The target was phosphopantetheine adenylyltransferase from Chloroflexota.

Target sequence: MAGRGTALYAASLDPIHYGHINIALRAARFFDHLIVAIYANPQSKHLLFAVEERVALAAEIFQKYPAISVASYSVLTVEYARSVGAIALVRGLRVFGDFEFEFRMGMANKKLAPELETIAIMSDEQYMHISSSTIREIAQLGGDVSSMVPPGIANALREKYRQG

Starting minibinder sequence: MSKKEKLFEEVFEELKKFPGVVKAEKYKTKEGRYVIDLEVDLTEEEFDKLGENIVKIQKLLRKYKGKLKLSINIKVLKDGKELIKQKFSVN

In silico complex, binder last:
Amino acid sequence: MAGRGTALYAASLDPIHYGHINIALRAARFFDHLIVAIYANPQSKHLLFAVEERVALAAEIFQKYPAISVASYSVLTVEYARSVGAIALVRGLRVFGDFEFEFRMGMANKKLAPELETIAIMSDEQYMHISSSTIREIAQLGGDVSSMVPPGIANALREKYRQG
Amino acid sequence: MSKKEKLFEEVFEELKKFPGVVKAEKYKTKEGRYVIDLEVDLTEEEFDKLGENIVKIQKLLRKYKGKLKLSINIKVLKDGKELIKQKFSVN
Repeated sequence: MAGRGTALYAASLDPIHYGHINIALRAARFFDHLIVAIYANPQSKHLLFAVEERVALAAEIFQKYPAISVASYSVLTVEYARSVGAIALVRGLRVFGDFEFEFRMGMANKKLAPELETIAIMSDEQYMHISSSTIREIAQLGGDVSSMVPPGIANALREKYRQG
Repeated sequence: MSKKEKLFEEVFEELKKFPGVVKAEKYKTKEGRYVIDLEVDLTEEEFDKLGENIVKIQKLLRKYKGKLKLSINIKVLKDGKELIKQKFSVN
């Protein structure tokens, strides 16, 4: 019997936040299995957490959700999706400007892997203001990120910016 | 008016310029902490910039570190319902 298959939710998660968690949990309802896939080597040089840390933090969050697993990868996202048998790539849409970018990325991915669907999920209004870069910036300034990340992530951020 | 009270009034007037303010209160706790409570009701365009504005407020607070023990609490509303609570603090 054909099941609902596996989907891939790919992101850098530096760090994971409530917006990511919300999208992952909503996406998981449509598939037998969701892989939260953490890209190990983003082109950006602004990584705060090592890939192992990002995997561990995300795995702790999703440990009570047997349909969700966490992994890291370093190849092209579509290649990783094929290697794990994923039938869909899940993307979050936070703001209207994301739609144009996500549409172009979806068209590019369709050319590379025609069998792989891109599925966009609109962010919940309460999380639309959240991004990993905003979180890192607030935390670096000593600010309170508790409205944006679970307590374990907030603690990890404080430890990264600890002085003396 | 003390220097600290003058600074507190200054930051309160700046924060009232935050988009969508529908309620603003300020007070001092018994422990000497200055507190500002805001409620804001934002348009869709203003929601798009909320993350940037949170960072701007955090940067503004750096002016007061070591000068004023200050807390800012912002409730972001939509249709009268609280969606987001953001806290800021400096000592």

All structures and effects on binding described here were inferred by computation, and none was measured.

## Mutant 1: positions 55 and 84

Arginine in place of the binder's Val55, with histidine in place of Ile84, was predicted to impair binding severely relative to the starting design, the initial template. Val55, on helix 2, had rested against target Glu137 and Ile138, and Ile84, on strand 4, against target Gln126 and His129. The mutant could not be placed reliably on the target. Making two hydrophobic contact residues polar may have been the cause, but their effects could not be separated.

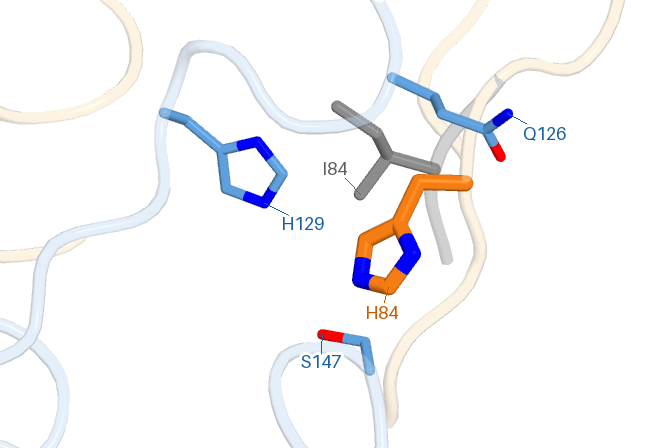
Histidine in place of Ile84, overlaid on the template's pose near target Gln126, His129 and Ser147, with the old side chain gray, the new one orange and target residues blue. In every panel, a dashed line is a polar contact in that particular model; some don't hold up in repeat predictions, and the text doesn't count them.

## Mutant 2: positions 84 and 86

Computed binding went down sharply with alanine in place of Ile84 and threonine in place of Gln86, both on strand 4. Gln86 had hydrogen-bonded to target Ser147 and the backbone of target Asp144. No dependable complex emerged, perhaps because the shorter side chains could no longer reach their partners.

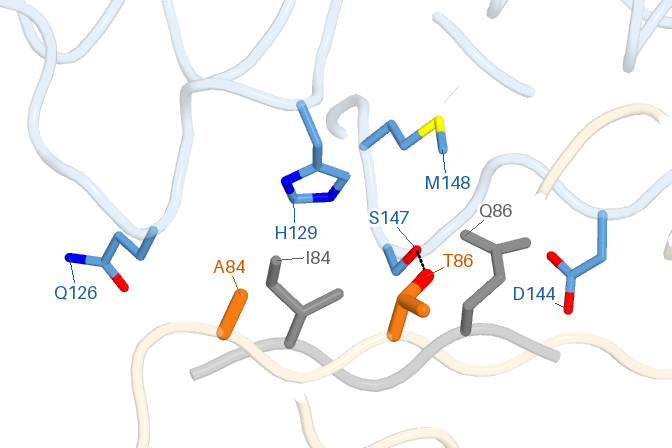
Alanine in place of Ile84 and threonine in place of Gln86, near target Gln126, His129, Asp144 and Ser147.

## Mutant 3: position 84

Proline in place of Ile84, on its own, was computed to be highly unfavorable. Again the binder found no convincing position on the target. Proline lacks a backbone amide hydrogen and suits strands poorly, so it may have distorted strand 4 as well as giving up isoleucine's fit against target Gln126 and His129.

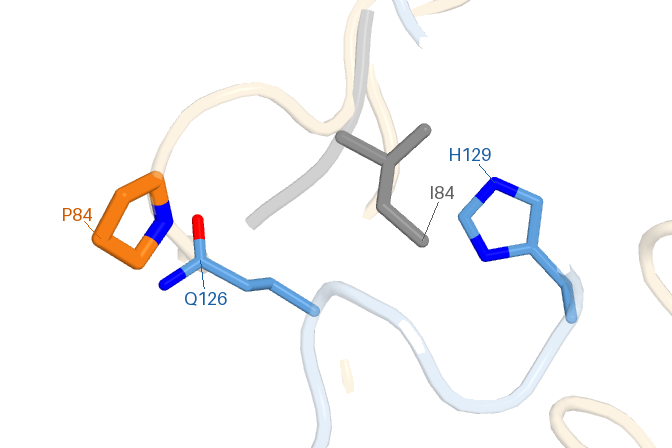
Proline in place of Ile84, overlaid on the template's pose beside target Gln126 and His129.

## Mutant 4: positions 58 and 59

With histidine in place of Gln58 and phenylalanine in place of Lys59, both on helix 2, the binder was predicted to bind far more weakly. Gln58 had lain against target Leu141 and Gly143, while Lys59 had touched Leu141 and formed a salt bridge with target Glu137. Phenylalanine could not supply that charge, and both rings may have fitted less easily than the flexible originals. The model was too uncertain to show new contacts.

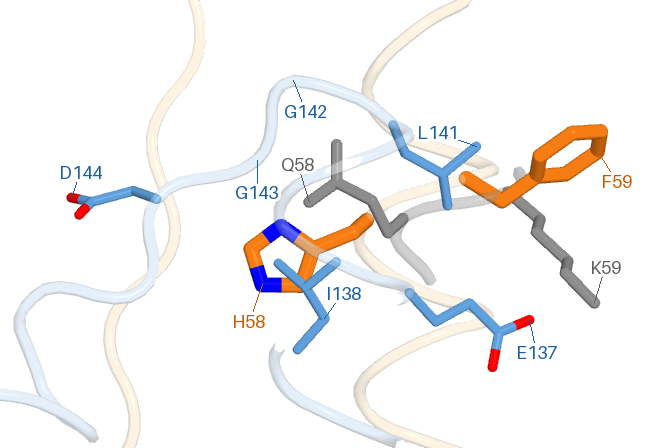
Histidine in place of Gln58 and phenylalanine in place of Lys59, near target Glu137, Leu141 and Gly143.

## Mutant 5: positions 51 and 55

Alanine in place of Gly51 and tryptophan in place of Val55 were together predicted to impair binding greatly. These positions lay one turn apart on helix 2, where Gly51 had just grazed target His129 and Thr134. Added bulk could have held the helix away from the target, though there was no trustworthy pose to confirm it.

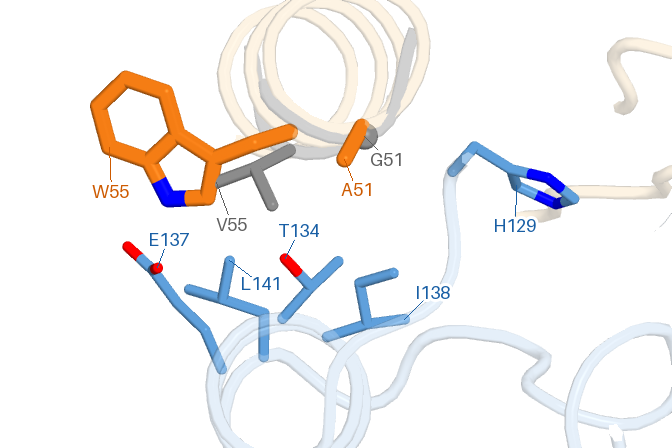
Alanine in place of Gly51 and tryptophan in place of Val55, overlaid on the template's pose near target His129, Thr134, Glu137 and Ile138.

## Mutant 6: positions 48 and 54

Computed binding went up with asparagine in place of Asp48 and phenylalanine in place of Ile54, both on helix 2. Asp48 had hardly reached target Met128, whereas Asn48 settled against target Val95. Ile54 had contacted target Ile138 and Met148, while Phe54 met target His129. Ring-against-ring packing or the removal of a charge near hydrophobic residues could each have helped. Both changes were carried into the new template.

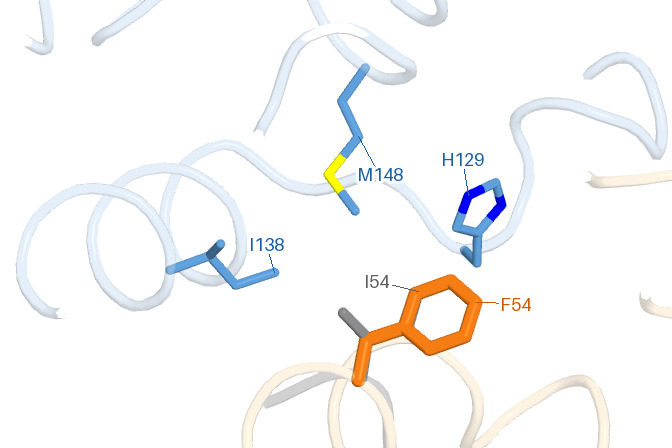
Phenylalanine in place of Ile54, with target His129, Ile138 and Met148.

## Mutant 7: position 47

Tyrosine in place of Phe47, on helix 2, left computed binding essentially unchanged. It kept the contact with target Met128, and it also leaned on target Glu125 and hydrogen-bonded to its backbone. However, the binder's Glu44 now sat close to Glu125, and repulsion between the acids may have cancelled the gain. The template kept Phe47.

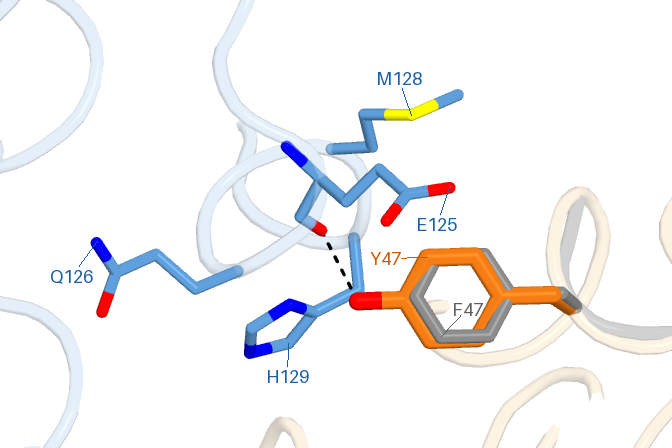
Tyrosine in place of Phe47, near target Glu125 and Met128.

## Mutant 8: position 44

Phenylalanine in place of Glu44 was predicted to improve binding greatly. The glutamate, on helix 2, had made no lasting contact with the target, but the new ring lay against target Phe96 and Met128. As the only change it earned the credit, probably by covering a hydrophobic patch that a carboxylate suited poorly. This mutant became the template.

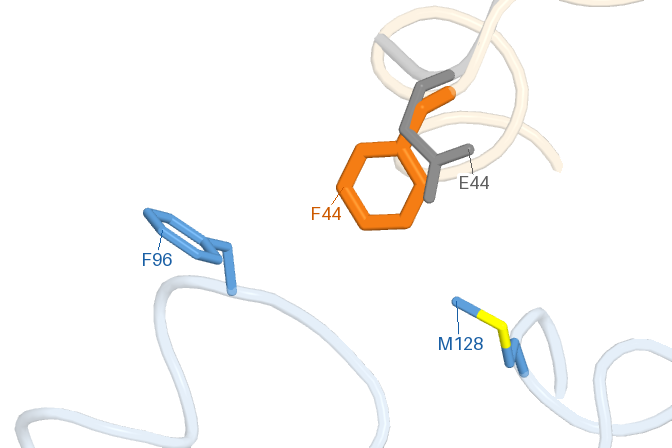
Phenylalanine in place of Glu44, with target Phe96 and Met128.

## Mutant 9: positions 50 and 58

Serine in place of Leu50, combined with tryptophan in place of Gln58, was computed to be unfavorable. On helix 2, Leu50 had packed against target His129, which the small serine scarcely reached. Trp58 kept glutamine's contacts with target Ile138 and Gly143 but exchanged Leu141 for Asp144. Elsewhere, binder Arg62 gained a hydrogen bond to the Leu141 backbone, and binder Leu83 lost target Gln126. The lost packing plausibly outweighed the additions, and the template stood.

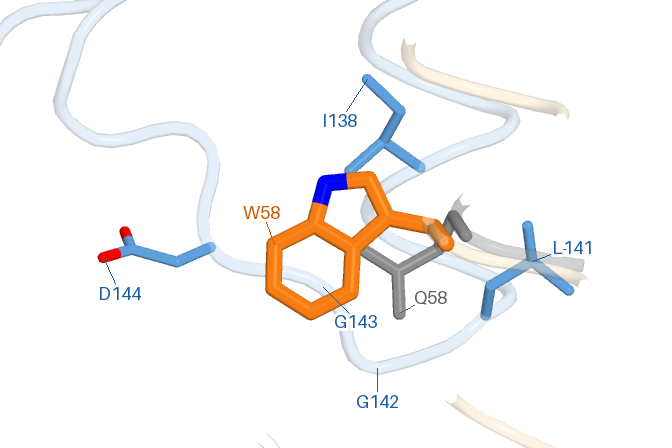
Tryptophan in place of Gln58, among target Ile138, Leu141, Gly143 and Asp144.

## Mutant 10: positions 83 and 84

The mutant with phenylalanine in place of Leu83 and leucine in place of Ile84 was predicted to bind more weakly. Phe83 met target Glu125 and Gln126 just as leucine had, but Leu84 only brushed target Gln126 and His129, which isoleucine had engaged. This suggested that isoleucine's branched shape mattered on strand 4 as well as its hydrophobicity, although the leucine was never tested alone.

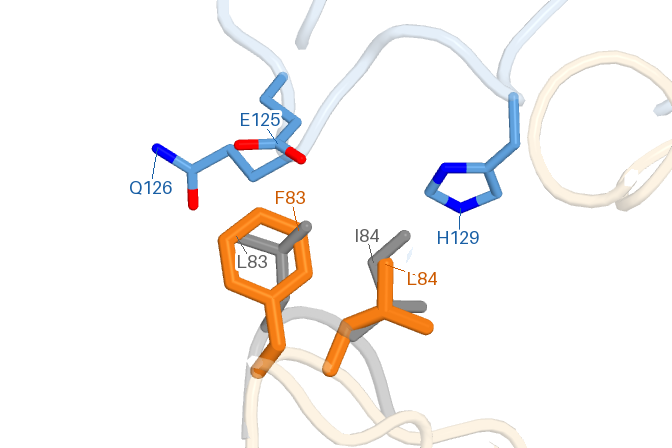
Phenylalanine in place of Leu83 and leucine in place of Ile84, beside target Glu125, Gln126 and His129.

## Mutant 11: positions 58 and 62

When isoleucine was put in place of both Gln58 and Arg62 on helix 2, computed binding went down. Ile58 still touched target Ile138 and Leu141 but no longer Gly143, and Ile62 retained arginine's contact with Leu141. Binder Val55 also lost target Thr134, and binder Ile84 lost target Gln126. The shorter, stiffer side chains may have altered how the binder sat.

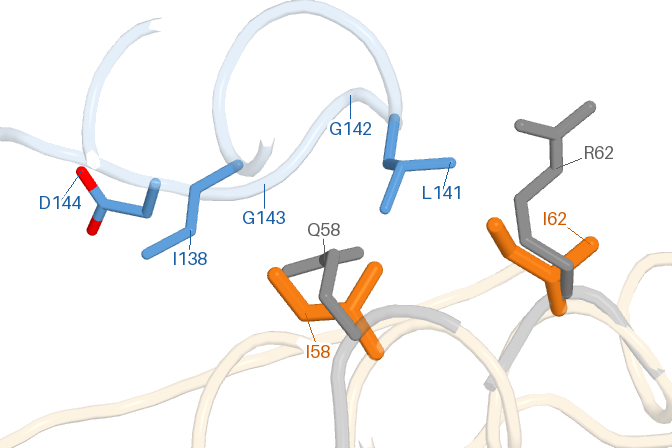
Isoleucine in place of Gln58 and Arg62, near target Ile138, Leu141 and Gly143.

## Mutant 12: positions 47 and 62

With leucine in place of Phe47 and glutamine in place of Arg62, the binder was predicted to bind more tightly. In the template, Phe47 had only skimmed target Glu125 and Met128, whereas Leu47 packed against Glu125. Gln62 stayed on target Leu141, and binder Leu83 lost target Gln126. Leucine may have fitted better than the ring, but these small shifts did not clearly explain the gain. Both changes entered the template.

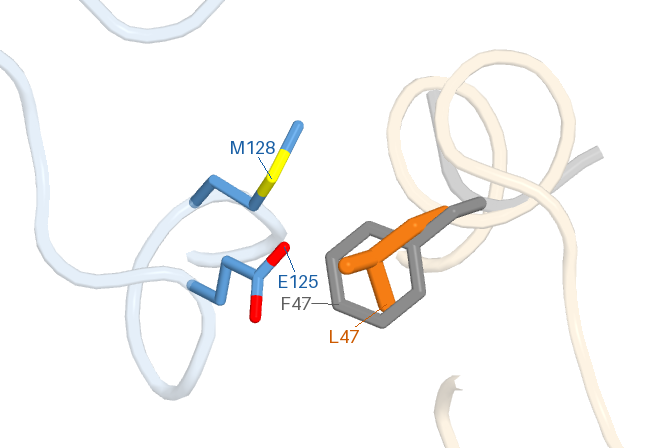
Leucine in place of Phe47, with target Glu125 and Met128.

## Mutant 13: positions 51 and 83

Aspartate in place of Gly51, with tyrosine in place of Leu83, was computed to be strongly unfavorable. Asp51 pressed on target His129 and Thr134 and hydrogen-bonded to Ser131 and Thr134. Where Leu83 had rested on target Glu125, Tyr83 hydrogen-bonded to that residue's backbone and to His129, and lay against Gln126 and His129. Meanwhile, binder Phe54, Gln58 and Ile84 lost target His129, Ile138 and Gln126, respectively. The new polar contacts seemed to have displaced more valuable packing.

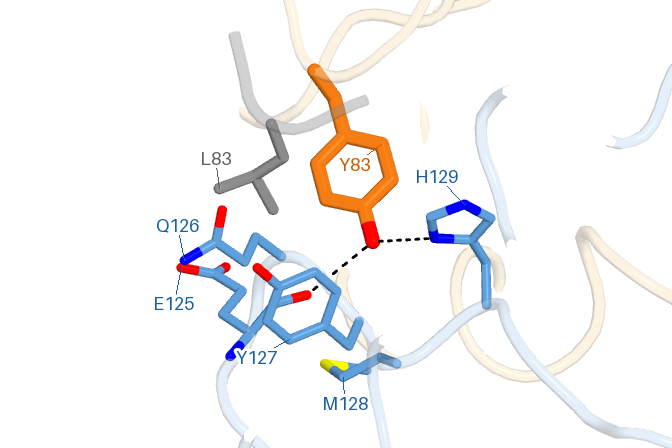
Tyrosine in place of Leu83, near target Glu125, Gln126 and His129.

## Mutant 14: positions 51 and 78

Leucine in place of Gly51 and arginine in place of Lys78 sent computed binding steeply down. Arg78, on strand 3, preserved the salt bridge to target Glu125 and added packing there. Leu51 reached target His129, Ile130, Thr134 and Met148, but binder Phe54 lost His129 and Met148, and binder Val55 lost Thr134. Binder Lys59 regained its contacts with target Glu137 and Leu141. As with aspartate, a side chain at position 51 appeared to compete with its own neighbors for the target surface.

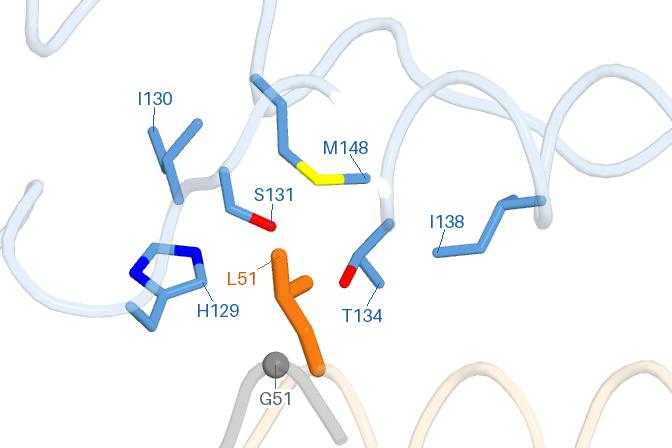
Leucine in place of Gly51, among target His129, Ile130, Thr134 and Met148.

## Mutant 15: positions 48 and 86

Alanine in place of Asn48, together with arginine in place of Gln86, was predicted to impair binding severely. Asn48 was by now only marginally in touch with target Val95 and Met128, as was Ala48. Arg86 kept the hydrogen bonds to target Asp144 and Ser147, and binder Lys59 again picked up target Glu137 and Leu141. The contacts did not explain the loss.

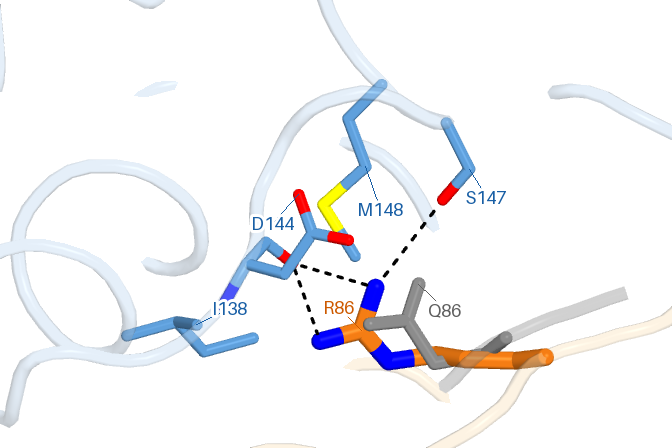
Arginine in place of Gln86, near target Asp144, Ser147 and Met148.

## Mutant 16: position 58

Carrying only lysine in place of Gln58, this mutant was predicted to bind much more weakly. Lys58 kept target Leu141 but traded Ile138 for Gly143, and binder Ile84 lost target Gln126. New contacts from binder Phe44 to target Val95 and from binder Glu45 to target Phe96 did not compensate, nor did the salt bridge from binder Lys59 to target Glu137. A charge beside the hydrophobic Ile138 and Leu141 was probably costlier than a neutral amide.

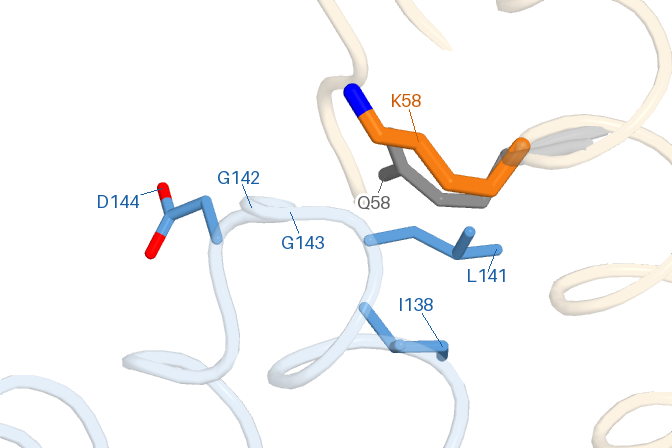
Lysine in place of Gln58, near target Ile138, Leu141 and Gly143.

## The resulting design and the target's preferences

The best design was mutant 12, predicted to bind far more tightly than the starting design. It carried Asn48 and Phe54 from mutant 6, Phe44 from mutant 8, and its own Leu47 and Gln62.

Final sequence: MSKKEKLFEEVFEELKKFPGVVKAEKYKTKEGRYVIDLEVDLTFEELNKLGENFVKIQKLLQKYKGKLKLSINIKVLKDGKELIKQKFSVN

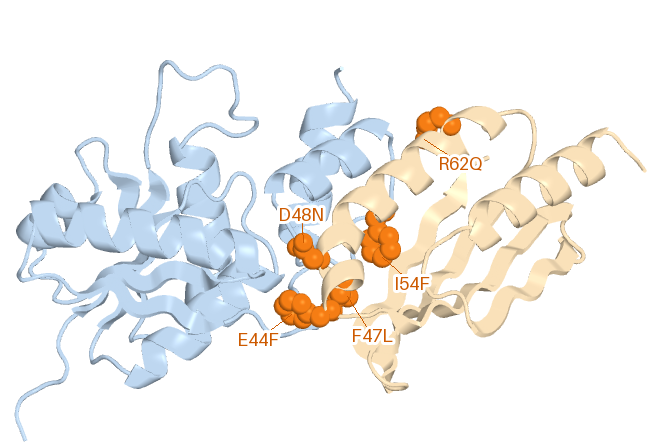
The whole final complex, with the target pale blue, the binder pale orange and the side chains that differ from the start as orange spheres.

The predictions favored a largely hydrophobic face on the binder's helix 2. The clearest gain came from an aromatic ring at position 44, near target Met128 and Phe96, though only the Met128 contact persisted in the final model. Further along, Leu47 met target Glu125, Leu50 and Phe54 shared target His129, Phe54 also reached target Met148, and the compact Val55 sat on target Thr134, Glu137 and Ile138. Neutral glutamines at 58 and 62 lay against target Leu141, and every mutant that replaced Gln58 had weaker computed binding.

On the strands, the favored design kept Lys78 and Leu83 at target Glu125, for charge pairing and packing respectively, Ile84 against target Gln126 and His129, and Gln86 hydrogen-bonded to target Asp144 and Ser147.

The predictions argued directly against proline at binder position 84 and lysine at 58. From paired changes only, they also disfavored enlarging Gly51 or Val55, shrinking Leu50, and the other replacements tried for Ile84 and Gln86. Overall, they favored covering more hydrophobic surface while leaving existing packing intact, and did not reward extra hydrogen bonds or salt bridges gained at its expense.